Sequence changes in a nanobody modelled against a DUF1987 domain-containing protein

The target is a DUF1987 domain-containing protein from Bacteroidota.

Target sequence: MSRFHLASTDKTPEVLFDTEKGMLRIEGCSIHENAEGFFRPLIEQAEAYAKQPARITTVWIGLSYFNSSSSKYLLDLLKVMDEIHLSGAGQVEMEWHHASDDLDMEEAGADYRSLLEMPVRLVGDAKA

Starting nanobody, numbered sequentially along the chain: EVQLVESGGGLVQAGGSLGLSCSASGLTYPPIYMGWYRQAPGKQREFVARITTLGLTDYADTVKGRFTISRDNAKNTVYLQMNSLKPEDTAVYYCSSDRGIDGDYWGQGTLVTVSS

Predicted starting complex, target first:
């Protein structure tokens, strides 16, 4: 089991996927025009992880902004995690972090929550 | 600076109970995981229990059913209730936390000795 880490860039978030601990963290901003190229490796790693997941998995999302292309692939990634929960292979939960005054990002989190069966907690941070 | 402080260690007879606590300070956000590891003399540090902010728990098979982990998110404090203690539970118990960012935090440890 390995730890996958991507440093953030101007257009892509930082990613940490620690399959031994059961932790997926995505923090920053996702505005790259080729969202598929960014997210596909993550989705593939999540699919491999789902075959033998940790007993609990936490997903931590803290995006200050993401474009519409990222929105689609982020959902695809989260659906892979949600399937771990739905199948009973492990317990999965998500924290969606947003700046406390960013109502649009709070609403985005609520929209994802409505599409997922795993528990999702929306967390307002002073500066997410 | 982040500090984790364990308390509650001591000497207890086999079959007895002991409660540990760990307070975290210097954190800007609640840790994703808080947990306990232990290290017996001459052995590697091993996982005991962990708990998420939403209350999901995970236990080592050797303690499941005897130990209970809980947490108070407002105080950033994690607790470990240890029941039906055995001499093999003797170890230094370390509190741990992980915020989902690079770098784990560890306490200095508290000694639990279980005598037969």
């Amino acid at each position: 089991m390995s730890r996958f880490h991507l440093a953030s860039t101007d257009k892509t978030p930082e990613v940490l996927f620690d399959t031994e601990k059961g932790m997926l963290r995505i923090e920053g901003c996702s505005i790259h025009e080729n969202a598929e190229g960014f997210f596909r490796p993550l989705i593939e790693q999540a699919e491999a992880y789902a075959k033998q997941p940790a007993r609990i998995t936490t997903v931590w999302i803290g995006l200050s902004y993401f474009n519409s292309s990222s929105s689609k692939y982020l959902l695809d990634l989260l659906k892979v995690m949600d399937e771990i929960h739905l199948s009973g292979a492990g317990q999965v939960e998500m924290e969606w972090h947003h700046a406390s005054d960013d109502l649009d990002m709070e609403e985005a989190g609520a929209d994802y929550r409505s599409l997922l069966e795993m528990p999702v907690r929306l967390v307002g941070d002073a500066k997410a | 600076e982040v500090q984790l402080v364990e308390s509650g260690g001591g000497l207890v007879q086999a079959g007895g109970s002991l409660g540990l606590s760990c307070s975290a300070s210097g954190l800007t956000y609640p840790p994703i995981y808080m947990g306990w590891y232990r290290q017996a003399p001459g052995k590697q540090r091993e996982f005991v229990a962990r708990i998420t902010t939403l209350g999901l728990t995970d236990y080592a098979d050797t303690v499941k059913g005897r130990f209970t982990i809980s947490r108070d998110n407002a105080k950033n404090t994690v607790y470990l209730q240890m029941n039906s203690l055995k001499p093999e539970d003797t170890a230094v118990y370390y509190c741990s936390s992980d915020r989902g960012i690079d770098g784990d935090y560890w306490g200095q440890g508290t000694l639990v000795t279980v005598s037969s």

All structures and binding outcomes here come from computation, not measurement.

1. Asp58→Phe is predicted to be highly detrimental to binding. In the starting design, this CDR2 aspartate lies against target Arg55 and Ile56 and forms a salt bridge with the arginine. The variant cannot be placed reliably on the target, plausibly because phenylalanine removes that charge pairing. The starting design remains the current lead.

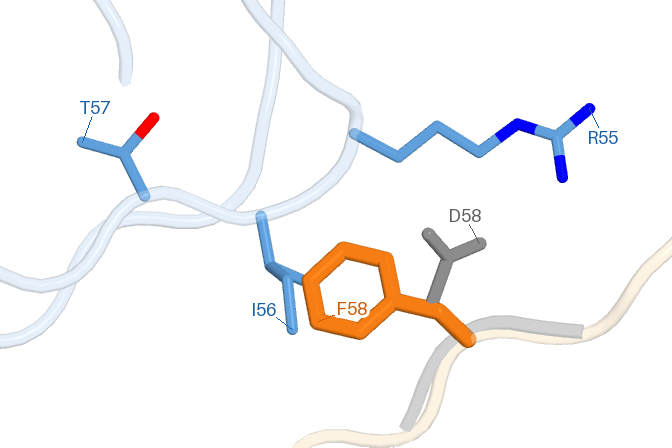
Asp58→Phe laid onto the earlier pose near target Arg55, Ile56 and Thr57, with the old side chain gray, the new one orange and target residues blue. Each close-up shows one of several predicted models, with close polar atoms joined by dashes; the text follows the consensus of the predictions, so the two can differ.

2. With Tyr29→Phe + Leu56→Phe, the binder is expected to hold the target less firmly. In the current lead, CDR1 Tyr29 has no steady contact, while CDR2 Leu56 rests on target Ile56, Gln91 and Glu93. A ring may fit poorly at position 56, but the variant's placement is uncertain and neither change is isolated.

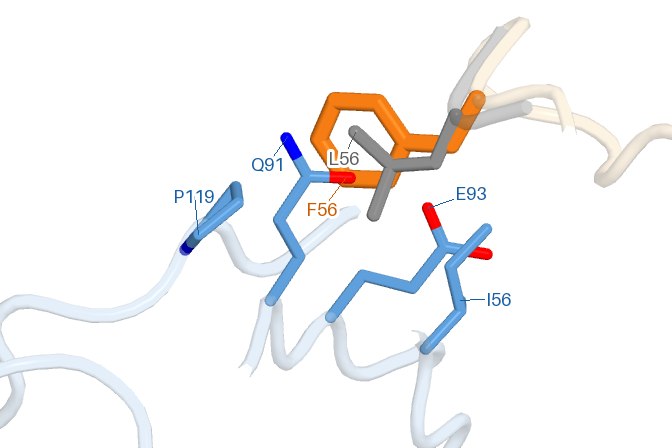
Leu56→Phe beside target Ile56, Gln91, Glu93 and Pro119.

3. The Tyr33→Leu binder is predicted to bind more strongly than the current lead, and replaces it. The CDR1 tyrosine hydrogen-bonds to the backbone of target Lys21 and Gly22 and touches Ile56 and Thr58. Leucine instead meets target Met23 and Thr58, and neighboring binder Ile32 gains contact with target Glu95. A compact hydrophobic fit appears to outweigh the lost hydrogen bonds.

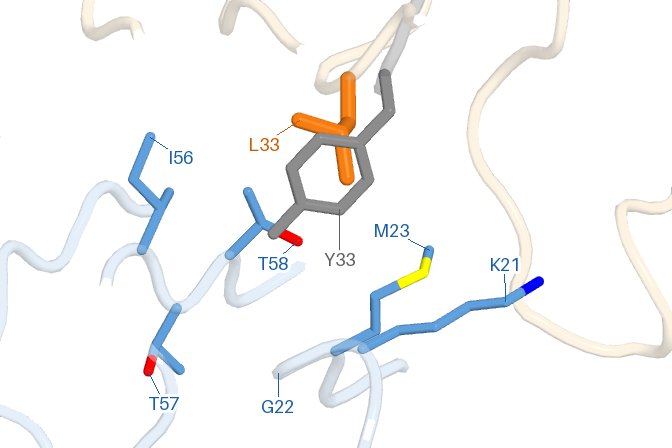
Tyr33→Leu with target Lys21, Gly22, Met23, Ile56 and Thr58.

4. The Ile32→Tyr + Leu54→Thr variant is modelled to engage the target far less strongly than the current lead. Beforehand, CDR1 Ile32 contacts target Thr58, Trp60 and Glu95, and CDR2 Leu54 contacts target Glu93, Pro119 and Arg121. No dependable binding arrangement emerges afterward. Either the bulkier tyrosine or the shorter threonine could disrupt packing.

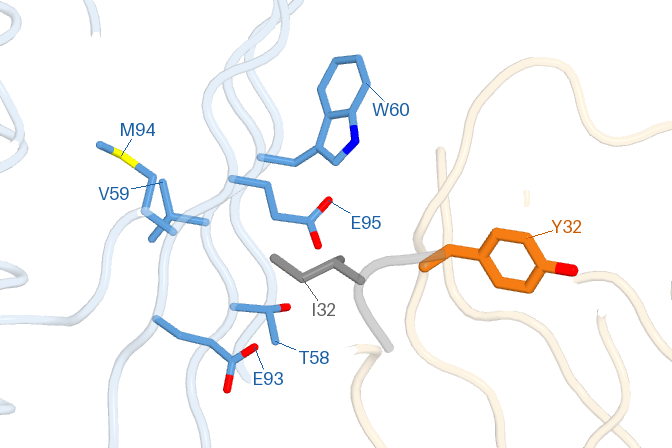
Ile32→Tyr near target Thr58, Trp60 and Glu95.

5. For Leu54→Gln + Gly103→Asp, the prediction is tighter binding, and both changes are carried forward. Gln54 keeps leucine's contacts with target Glu93 and Arg121, and its amide adds a hydrogen bond to the target Met94 backbone. In CDR3, Asp103 forms a salt bridge with target Arg3, where glycine has no steady partner. Either new polar interaction could explain the gain.

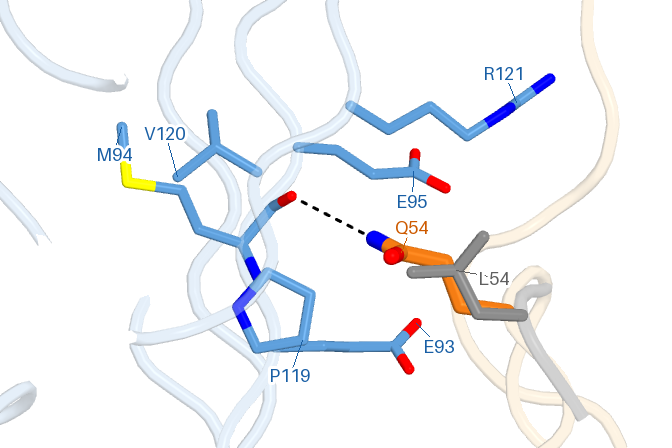
Leu54→Gln among target Glu93, Met94, Pro119 and Arg121.

6. Versus the current lead, Ile101→Asp is predicted to bind worse. The CDR3 isoleucine lies against target Glu14, whereas aspartate only grazes target Arg3, Leu16 and Arg25. The change seems to give up nonpolar contact without securing a salt bridge to either arginine.

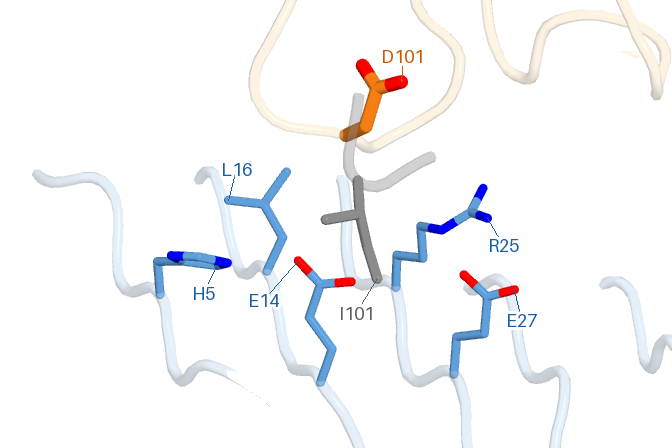
Ile101→Asp near target Glu14, Leu16 and Arg25.

7. As far as computed binding goes, Leu56→Ile is detrimental. Both side chains touch target Ile56, Gln91 and Glu93, and binder Arg50 even gains contact with target Ile56. The contacts do not explain the loss.

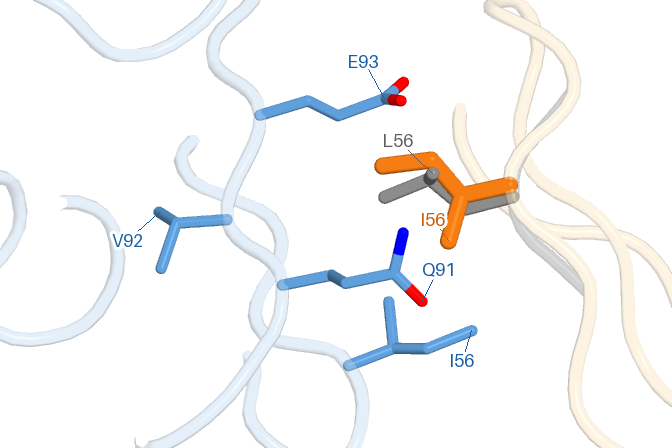
Binder Leu56→Ile against target Ile56, Gln91 and Glu93.

8. With Thr53→Met, the binder is predicted to hold the target more firmly and becomes the current lead. The CDR2 threonine hydrogen-bonds to target Glu93 and Glu95, while methionine simply lies against Glu95. Binder Ile32 also exchanges target Thr58 for Met23 and Arg25, so the benefit may come partly from repacking nearby.

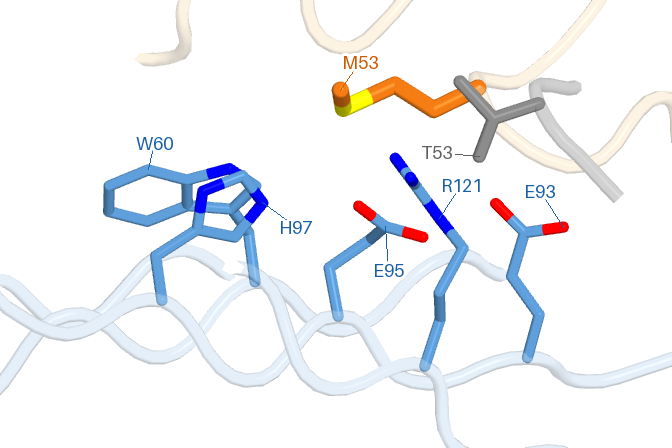
Thr53→Met with target Trp60, Glu93 and Glu95.

9. The Met53→Tyr variant is expected to engage the target far less strongly than the current lead. Methionine's contact with target Glu95 gives way to contact with Arg121 and a backbone hydrogen bond to Glu93. The binder shifts, and its Ile32 loses target Met23, Arg25 and Trp60. The rigid ring apparently cannot fit where flexible methionine does.

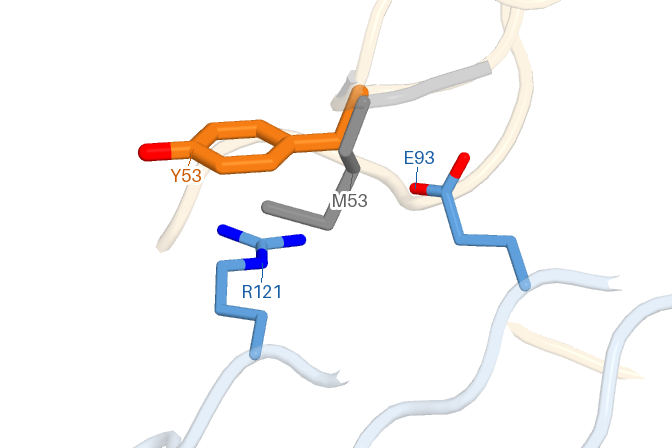
Met53→Tyr near target Glu93 and Arg121, with the old binder laid onto the new pose.

10. For Asp98→Phe, the prediction is tighter binding, and the change is kept. The CDR3 aspartate forms salt bridges with target Arg3 and Lys21 and touches Met23, but sits near the like-charged Asp18. Phenylalanine rests against target Lys21, while binder Arg99 gains a salt bridge to target Glu27. Relieved repulsion and new contacts may outweigh the lost charge pairs, which include binder Asp104 with target Lys21.

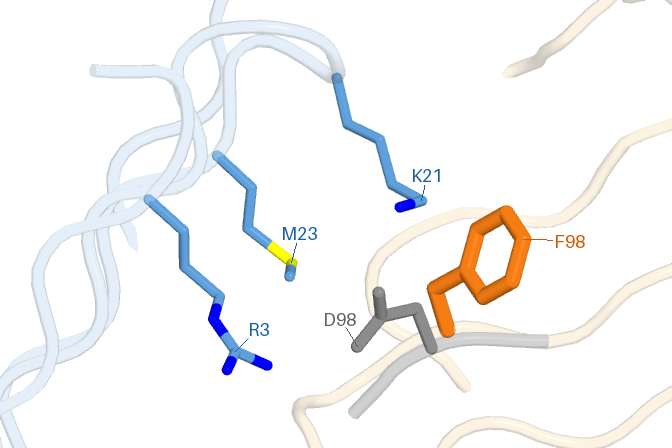
Asp98→Phe beside target Arg3, Lys21 and Met23.

11. Versus the current lead, Gln54→Tyr is computed to bind far worse. Glutamine hydrogen-bonds to target Glu95 and the Met94 backbone while nestling against Glu93 and Arg121. With tyrosine, the complex cannot be modelled with confidence. The large ring probably cannot reproduce the amide's bonding geometry.

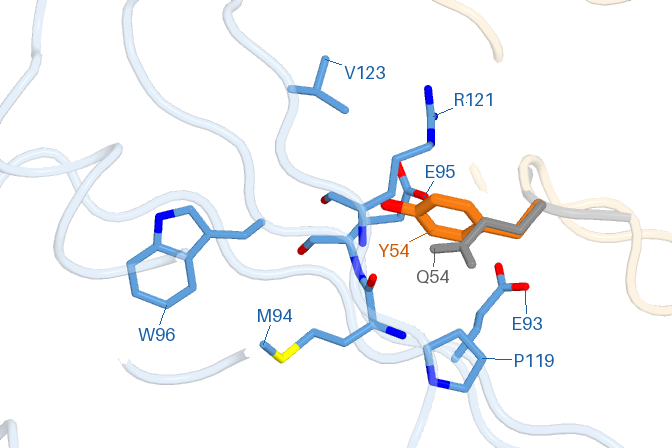
Gln54→Tyr laid onto the earlier pose among target Glu93, Met94, Glu95 and Arg121.

12. For predicted binding, Met53→Thr is detrimental. Threonine recovers its hydrogen bonds to target Glu93 and Glu95, but binder Ile32 loses target Met23 and Arg25, and binder Leu33 loses target Lys21. This mirrors variant 8, supporting the inference that methionine helps CDR1 settle onto the target.

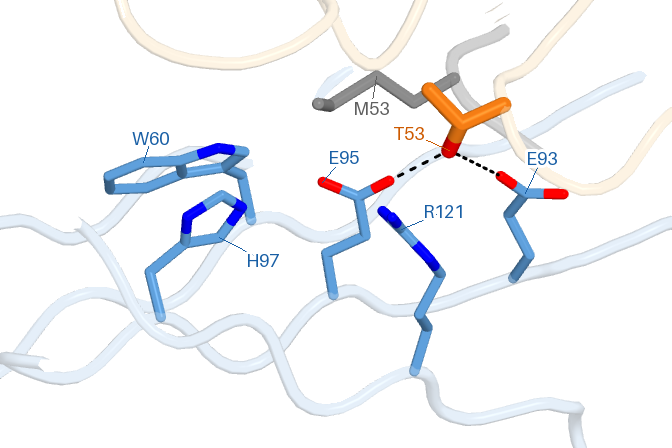
Met53→Thr with target Trp60, Glu93 and Glu95.

13. With Arg99→Trp, the binder is expected to hold the target less firmly. Both CDR3 residues contact target Arg25 and Trp60 and make a backbone hydrogen bond to Arg25, but only arginine forms a salt bridge with target Glu27. That pairing seems worth more than relief from the like charge of target Arg25.

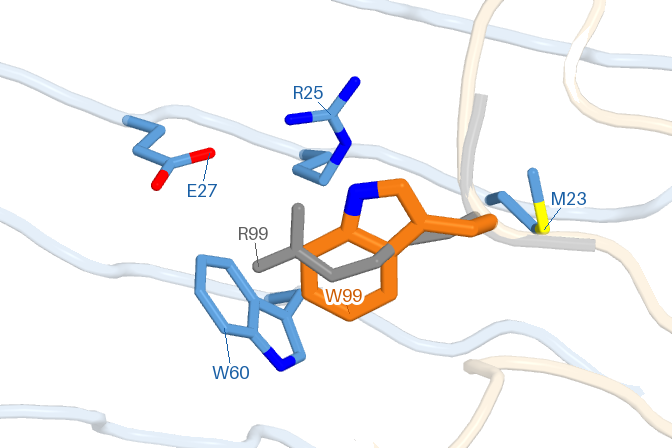
Arg99→Trp near target Arg25, Glu27 and Trp60.

14. The Leu33→Pro binder is predicted to bind far more weakly than the current lead. Leucine reaches target Lys21, Met23 and Thr58, whereas proline merely brushes Thr58. Proline likely leaves this patch unfilled and may also distort the CDR1 backbone.

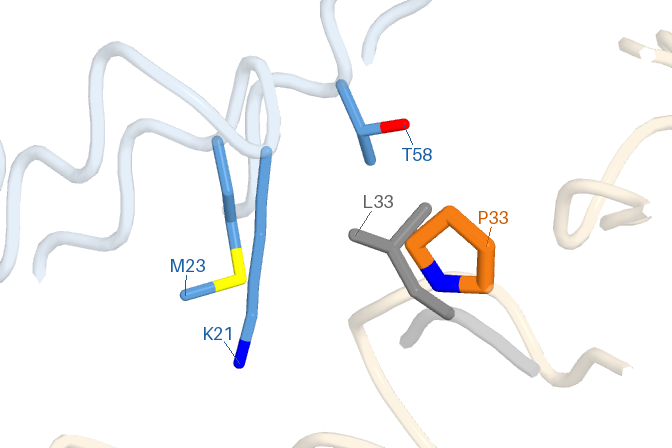
Leu33→Pro with target Lys21, Met23 and Thr58.

15. The Leu33→Glu variant is modelled to engage the target far less strongly than the current lead. Glutamate keeps none of leucine's contacts and finds no stable partner, even in target Lys21. A carboxylate presumably suits the nonpolar surface around target Met23 poorly.

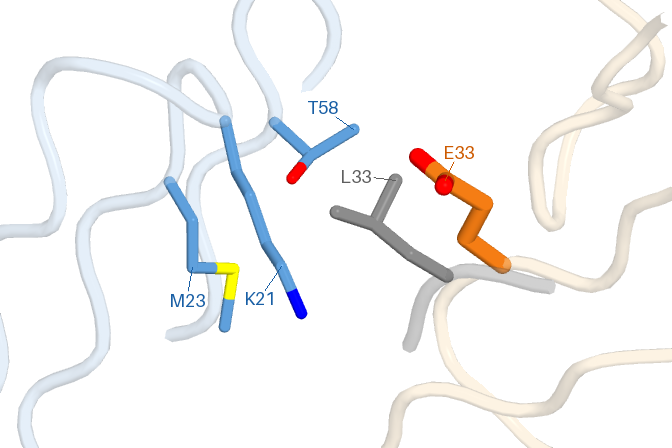
Leu33→Glu with target Lys21, Met23 and Thr58.

The best design overall is variant 10, which carries Tyr33→Leu + Thr53→Met + Leu54→Gln + Asp98→Phe + Gly103→Asp. It is predicted to bind far better than the starting design, and its interface is modelled with confidence.

Final sequence: EVQLVESGGGLVQAGGSLGLSCSASGLTYPPILMGWYRQAPGKQREFVARITMQGLTDYADTVKGRFTISRDNAKNTVYLQMNSLKPEDTAVYYCSSFRGIDDDYWGQGTLVTVSS

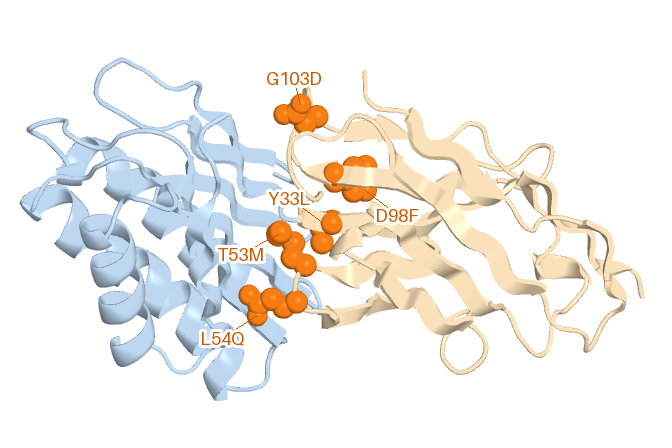
The whole final complex, with the target pale blue, the binder pale orange and side chains that differ from the start as orange spheres.

The predictions favor a binder that covers the target's strands with nonpolar side chains and pairs with selected charges. In CDR1, Ile32 and Leu33 supply aliphatic contact to the patch formed by target Met23, Thr58 and Trp60. In CDR2, the favored set is flexible Met53 against target Glu95, hydrogen-bonding Gln54 along target Glu93 to Glu95, Leu56 beside target Gln91, and acidic Asp58 opposite target Arg55. In CDR3, it is aromatic Phe98 against target Lys21, basic Arg99 opposite target Glu27, and nonpolar Ile101. Binder Asp103 has no steady contact in the final model, and its own contribution is unresolved.

The predictions disfavor the aromatic replacements tried singly at binder positions 53, 54, 58 and 99, as well as proline or glutamate at 33, isoleucine at 56 and aspartate at 101. They also caution against keeping a residue solely for its polar bonds, since at positions 33, 53 and 98 the preferred side chain gives those up for packing.